# Designing a helical minibinder against a YbjN domain

The target, a YbjN domain-containing protein from Gammaproteobacteria, presents a sheet in which nonpolar and aromatic side chains lie among many acidic ones. A binder has to cover the nonpolar surface without stripping water from charged groups and leaving them unpaired. The starting design, a 70-residue minibinder, meets this sheet mainly with its second helix. Every structure and binding outcome here is computed, and none is measured.

Target sequence: MKRLRPLLGLAAALTLAGCASTEADTAASPAANTNAEPVVLETGAQALVDGTSPEAILELARGYGSAELETDSEGDPMITGRINGTQYVVYFYGCEAGQSCREVQFVAAWAGTDMDMEGVNRWNEETRYGKAYIDHEGDPVLEFTVNLYKGVTRANLDDTIDWWKVAMTAFEERF

Starting binder sequence: MRLIVEGVDDFDEAQRLKERAEREGLTSVVNKIRLKAHKARRSGTSDRDELIVSIIRSELEAYLRAAEEQ

Co-folded model of the target and the binder:
Amino acid sequence: MKRLRPLLGLAAALTLAGCASTEADTAASPAANTNAEPVVLETGAQALVDGTSPEAILELARGYGSAELETDSEGDPMITGRINGTQYVVYFYGCEAGQSCREVQFVAAWAGTDMDMEGVNRWNEETRYGKAYIDHEGDPVLEFTVNLYKGVTRANLDDTIDWWKVAMTAFEERF
Amino acid sequence: MRLIVEGVDDFDEAQRLKERAEREGLTSVVNKIRLKAHKARRSGTSDRDELIVSIIRSELEAYLRAAEEQ
């Protein structure tokens, strides 16, 4: 009679039981269908997006209003867009020769408002999305920076842009 | 209204032209200029002012060209 628990070790332990999560890989039998579908990992919700593809970011921005891809004065990509009638820009930072940028920054600014330093300070105290300040011309600016280093899922970035829309709208209501 | 944009290459002149456009109610193009100049205004580069002049000229020229096509 085997002693008790030898093993346990069984093997069992194998451990891998904890890796039960891994057996799902077999369901993918991905091998089976690779010859049929040229699919689009780059467009799926789980696909990673980063600054190597400004066009992928442009496509997401176009879900929220008009947007165009341009080049900024330093040779980096730049997106100009409009959401609900309000203009904004997406600047790309951390680029290598205008490419493979590591982060983006959404920026909006408004001329002709009566927003002041107290209003901006209150915004920054009350909200979590969007840094605000009064610029050198006395105009309010709203900024929102997104780290793309090592990629984010396409769904995550889309949700981030939705938060930019929310922030722009809420900030505009303050003046 | 008449905005003369050709030949403007002085920073103070370009700034006055932008301010005049704003007084004339061209807020959309003025805001676009501000947004496109944002990165350059925060940089420490020695050609910052030249970049800003270039942005002011090109945006106002594009606006005026579009207005003439109507």

All changes are in the binder, and each mutant is built on the best design so far.

## Helix 2 across the sheet

The first mutant is E22I+K32R+L35F. Binder E22 grazes target A111 and G112, and K32 grazes target Q87. Binder L35 nestles among target Q87, Y88, V89, V107, A108 and A109, with a backbone hydrogen bond to Y91. In this mutant, predicted recognition of the target is poorer, and no reliable bound arrangement emerges. Phenylalanine may fit the leucine's site badly, though the changes cannot be judged separately.

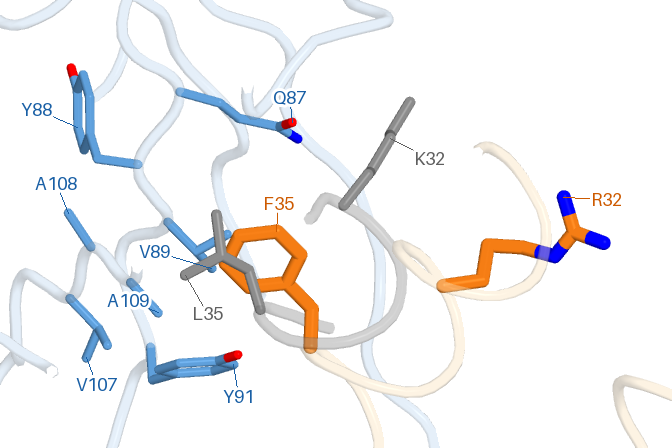
L35F and K32R near target Q87, V89, Y91 and V107, with old side chains gray, new ones orange and target residues blue. Dashes in these pictures mark polar contacts in a single prediction; the text counts only contacts that most of the models share.

K39A removes a lysine that forms salt bridges with target D72, E74 and D76, lies against Y91 and Y93, and hydrogen-bonds to the F92 backbone. Benchmarked against the starting design, the mutant ranks lower for predicted binding. Its position on the target is uncertain, plausibly because alanine supplies neither the charge for the acids nor the long chain that covers the tyrosines.

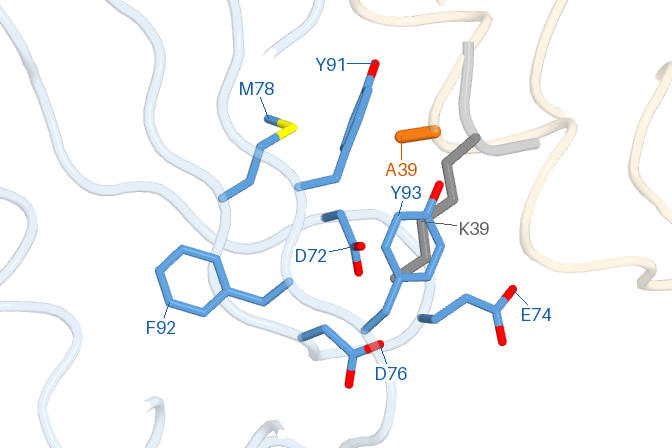
K39A beside target D72, E74, D76, Y91 and Y93.

R42W replaces an arginine that pairs with target E143 but also sits near the like charge of target K131. The change likely makes for a looser binder, and the complex cannot be modelled with confidence. Losing the salt bridge may cost more than relieving the repulsion gains.

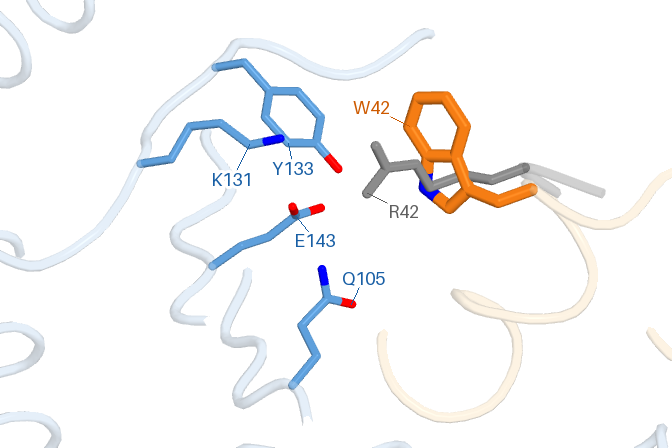
R42W with target K131, Y133 and E143.

R34K alters a residue that rests against target A109 and D139 and forms salt bridges with E137 and D139. With R34K in place, the binder is predicted to outperform the starting design, and the change is carried forward. Lysine keeps those contacts, touches target A111 and adds a salt bridge to D135. Its compact charged tip probably fits among these acids better than arginine's broad guanidinium group.

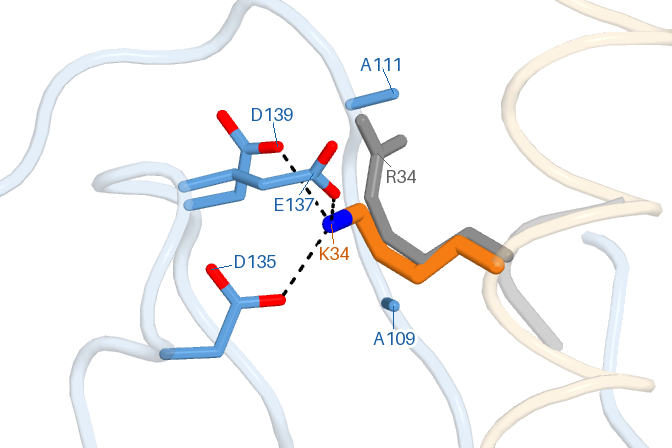
R34K among target A109, A111, D135, E137 and D139.

N31E+K34R+Y63R restores that arginine alongside two other changes. Binder N31 hydrogen-bonds to target Q87 and the backbone of A109 and A111, while Y63, on helix 3, has no lasting target contact. When these changes enter the best design so far, predicted binding declines sharply, leaving no dependable model of the complex. The reversion is already unfavorable alone, and a glutamate pressed against the target backbone may add to the cost.

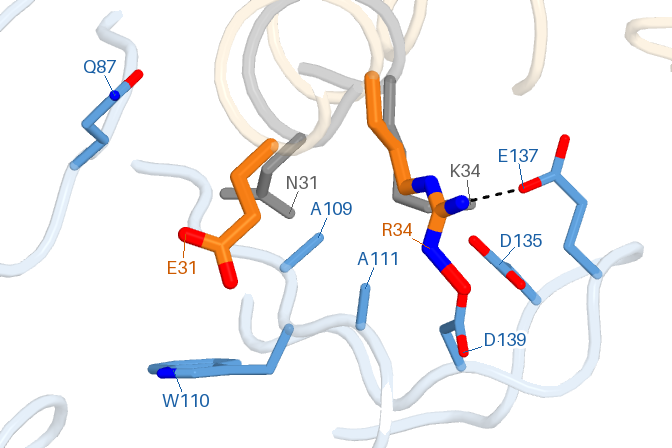
K34R and N31E near target Q87, W110, A111 and D139.

L35K puts a charge in place of the leucine seated against target V89, V107 and A109. This mutant is expected to bind far more weakly than the best design so far, and its placement is unresolved. The likely penalty is taking an ammonium group out of water and burying it on a largely nonpolar patch.

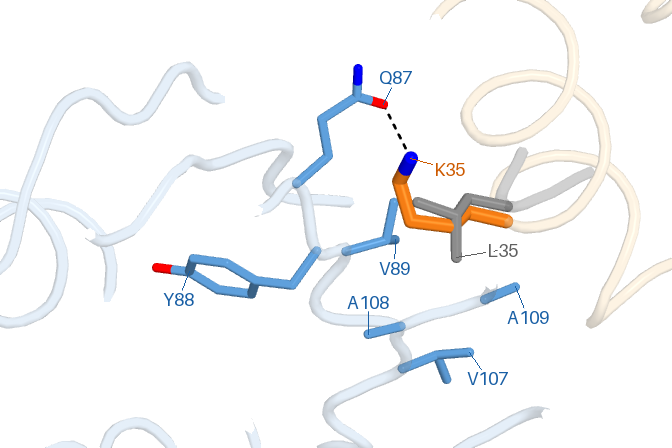
L35K against target Q87, V89, V107 and A109.

In Q15L+R42D+Y63F, binder Q15 only brushes target E137, Y63 has no regular partner on the target, and R42 holds the salt bridge to target E143. Modelled recognition of the target is much poorer, with no clear binding geometry. R42D is the main suspect, since it turns attraction to E143 into repulsion, but it is not tested alone.

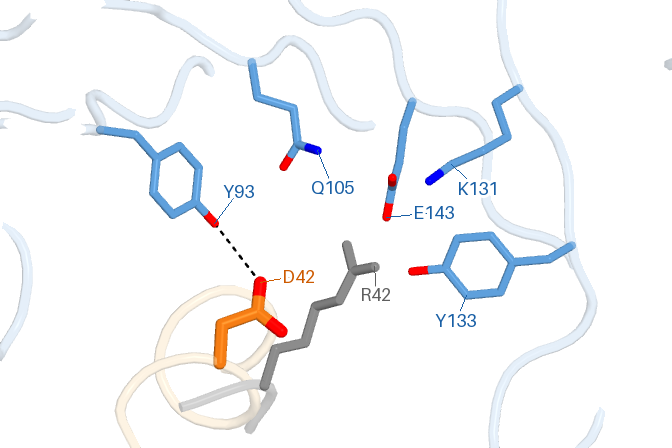
R42D with target Y93, K131, Y133 and E143.

## Helix 1 and the first turns of helix 2

E22K reverses the charge of a helix 1 residue that lightly touches target G112. Against the best design so far, this mutant ranks higher for predicted binding, so E22K joins R34K. The lysine forms a salt bridge with target D139 and a hydrogen bond to the E137 backbone. Elsewhere, binder V30 settles against target A111, and binder R42 gains a hydrogen bond to target Y133. A positive charge probably suits this acidic edge better than a carboxylate.

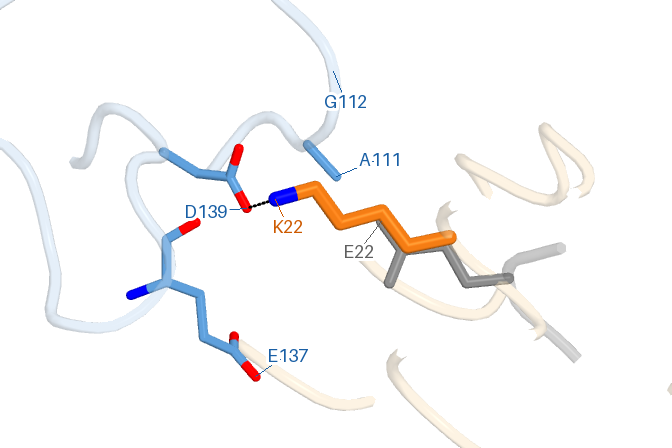
E22K near target G112, E137 and D139.

S28E replaces a serine whose backbone hydrogen-bonds to target Q87. It likely makes the binder neither tighter nor looser, and the best design so far stays as it is. Glutamate keeps the backbone bond and adds a salt bridge to target R82. The attraction may only just repay the cost of ordering and partly dehydrating the side chains.

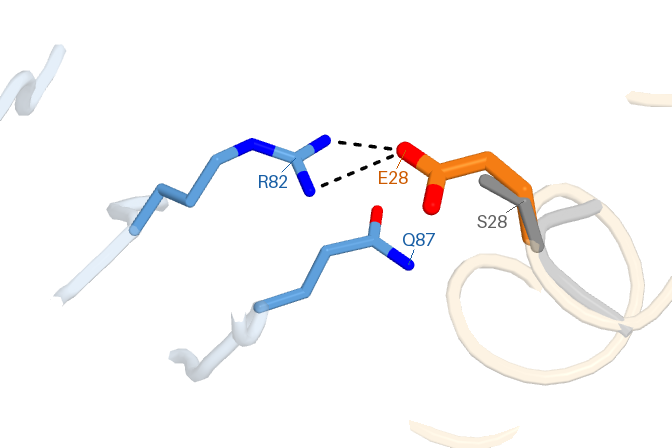
S28E beside target R82 and Q87.

V30L enlarges the valine lying against target A111. With V30L in place, the binder is predicted to fall far short of the best design so far. Leucine still touches A111, and binder S28 gains a hydrogen bond to target Q87, while binder R42 loses its bond to target Y133. These modest differences do not explain so large a drop.

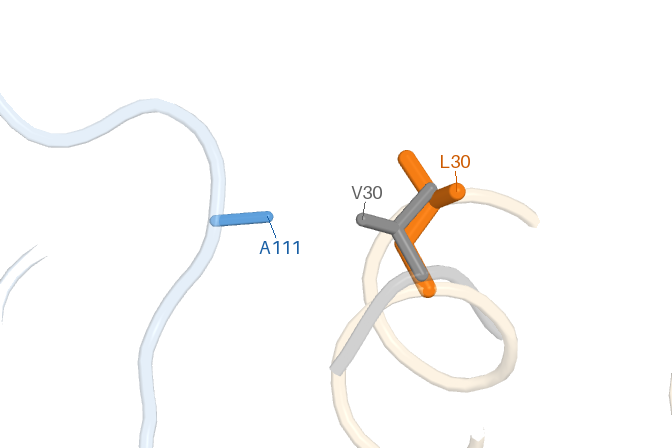
V30L next to target A111.

K34M removes the charge that pairs with target D135, E137 and D139, at a position that also touches A109 and A111. When it is introduced, computed binding declines steeply and the binder has no well-defined placement. Methionine has roughly lysine's shape, so the charge appears to be what matters most here.

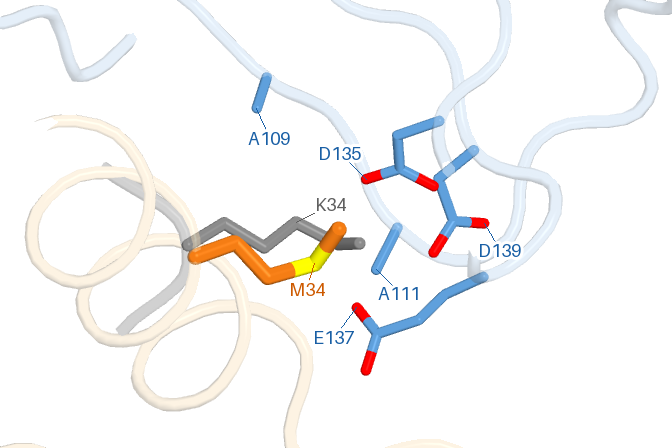
K34M, laid onto the earlier design's pose, near target D135, E137 and D139.

S28E+N31A+T45R revisits the serine bonded through its backbone to target Q87. Binder N31 now lies against target W110 and hydrogen-bonds to the A111 backbone, while T45, in the loop after helix 2, makes no persistent contact. This mutant is predicted to bind more strongly than the best design so far, and all three changes are kept.

Binder E28 pairs with target R82, A31 stays against target W110, and R45 reaches target E74, though without a salt bridge. Target A111 gains contact with binder T27 and loses it with K34. Since S28E alone is neutral, the gain presumably involves N31A, T45R or the combination.

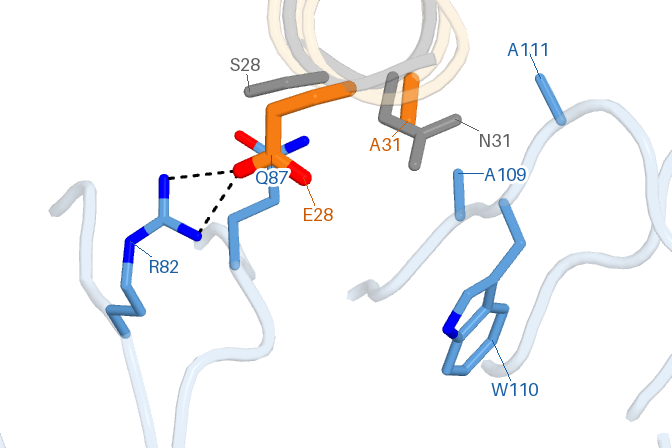
N31A and S28E with target R82, Q87, W110 and A111.

## The strand at target W110 and the central patch

A31F places an aromatic ring where the binder's methyl group meets target W110. Predicted recognition of the target is much poorer, and no trustworthy complex forms in the model. Although a neighboring tryptophan might offer ring stacking, the helix probably lies too close to the strand to leave room.

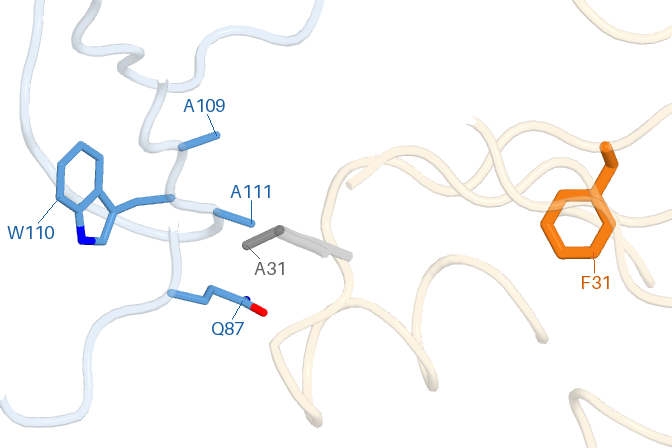
A31F, laid onto the earlier design's pose, by target Q87, A109, W110 and A111.

A31Y+K34Y+L35F changes the alanine at target W110, the lysine at target D135, E137 and D139, and the leucine on the central patch. Compared with the best design so far, the mutant ranks far lower for predicted binding.

The binder shifts on the sheet. Its Y31 meets target Q87 instead of W110, Y34 trades the salt bridges for a hydrogen bond to target D135, and F35 packs against only target V89 and V107. Binder K22 loses its partners, and binder E19 comes near the like charge of target E137. Together the rings seem to push the helix out of its seat, and new contacts with target M78 and S73 do not compensate.

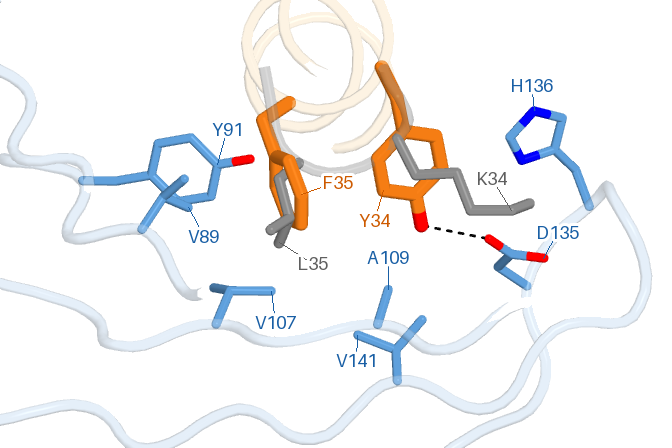
L35F and K34Y among target V89, Y91, V107, A109 and D135.

A31I puts a branched aliphatic residue in place of the alanine facing target W110. It likely makes a much looser binder than the best design so far, with no settled position on the target. Alanine and asparagine are both accommodated here, which suggests that the gap is too tight for bulky hydrophobic groups, aromatic or otherwise.

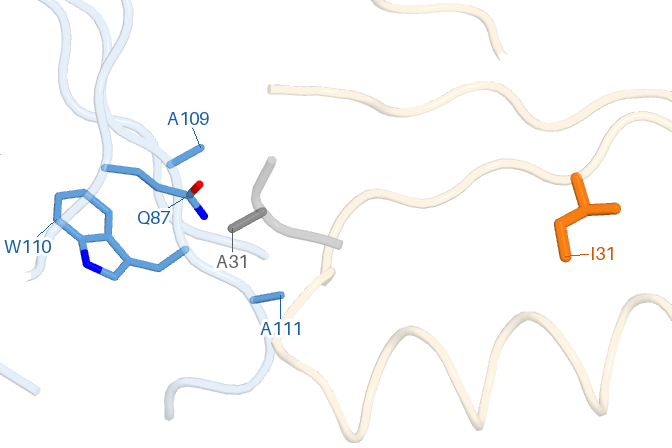
A31I, laid onto the earlier design's pose, by target Q87, A109, W110 and A111.

## From the middle of helix 2 to its C-terminal turn

L35R+K36G+R41K alters the central leucine, a lysine that pairs with target E70 and bonds through its backbone to Y91, and an arginine resting on target H136. With these changes in place, the binder is expected to underperform the best design so far by a wide margin. Its bound orientation is unclear. Charge at position 35 is a likely cause, as with L35K, though glycine also removes a salt bridge and may destabilize the helix.

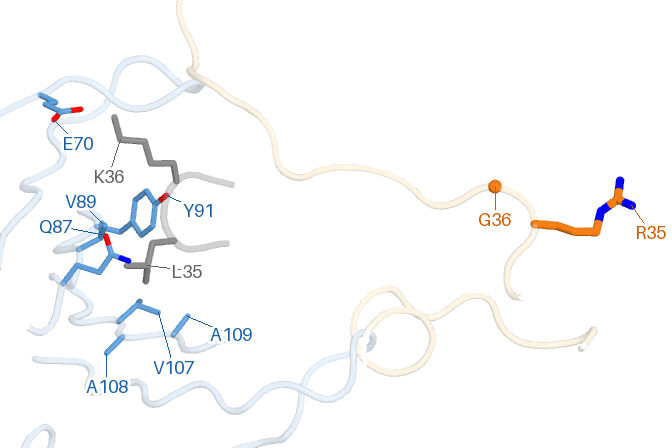
L35R and K36G near target E70, V89, Y91 and V107.

R42Y replaces the arginine that now engages both target Y133 and E143. When it is introduced into the best design so far, predicted binding declines. Tyrosine keeps the hydrogen bond to Y133 but cannot form the salt bridge. Binder H38 also loses its bond to Y133, while binder R45 gains a salt bridge to target E74. As with tryptophan and aspartate here, the missing positive charge is the simplest explanation.

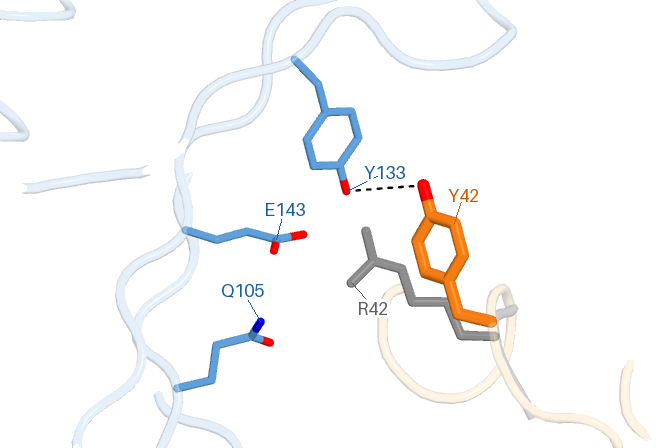
R42Y with target Q105, Y133 and E143.

## The whole interface

The best design overall is E22K+S28E+N31A+R34K+T45R. It ranks far above the start for predicted binding, and its interface is modelled with confidence.

Final binder sequence: MRLIVEGVDDFDEAQRLKERAKREGLTEVVAKIKLKAHKARRSGRSDRDELIVSIIRSELEAYLRAAEEQ

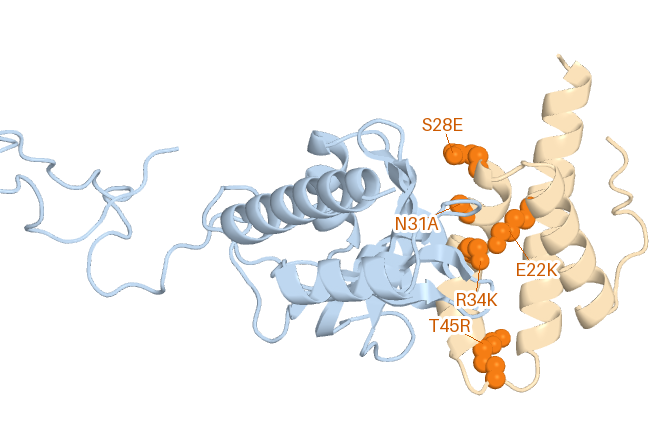
The final complex, with the target pale blue, the binder pale orange and side chains that differ from the start as orange spheres.

The predictions favor a close-fitting helix with a nonpolar center and positive flanks. At the center, they prefer leucine at binder position 35, over target V89, V107 and A109, with a small residue such as alanine at binder position 31 and valine at 30. On one flank, binder lysines at 22 and 34 serve the acidic stretch from target D135 to D139. Farther along, binder K39 meets target D72 and D76, and binder R42 meets target Y133 and E143. Binder K36, H38, R41 and R45 make further contacts whose individual worth is untested, and E28 appears optional.

The predictions argue against positive charge at binder position 35, added bulk at 30 or 31, and loss of positive charge at 34, 39 or 42. They also give no support to aromatic substitutions along the contact face of helix 2, where close fit and well-placed charges appear to matter more than added hydrophobic surface.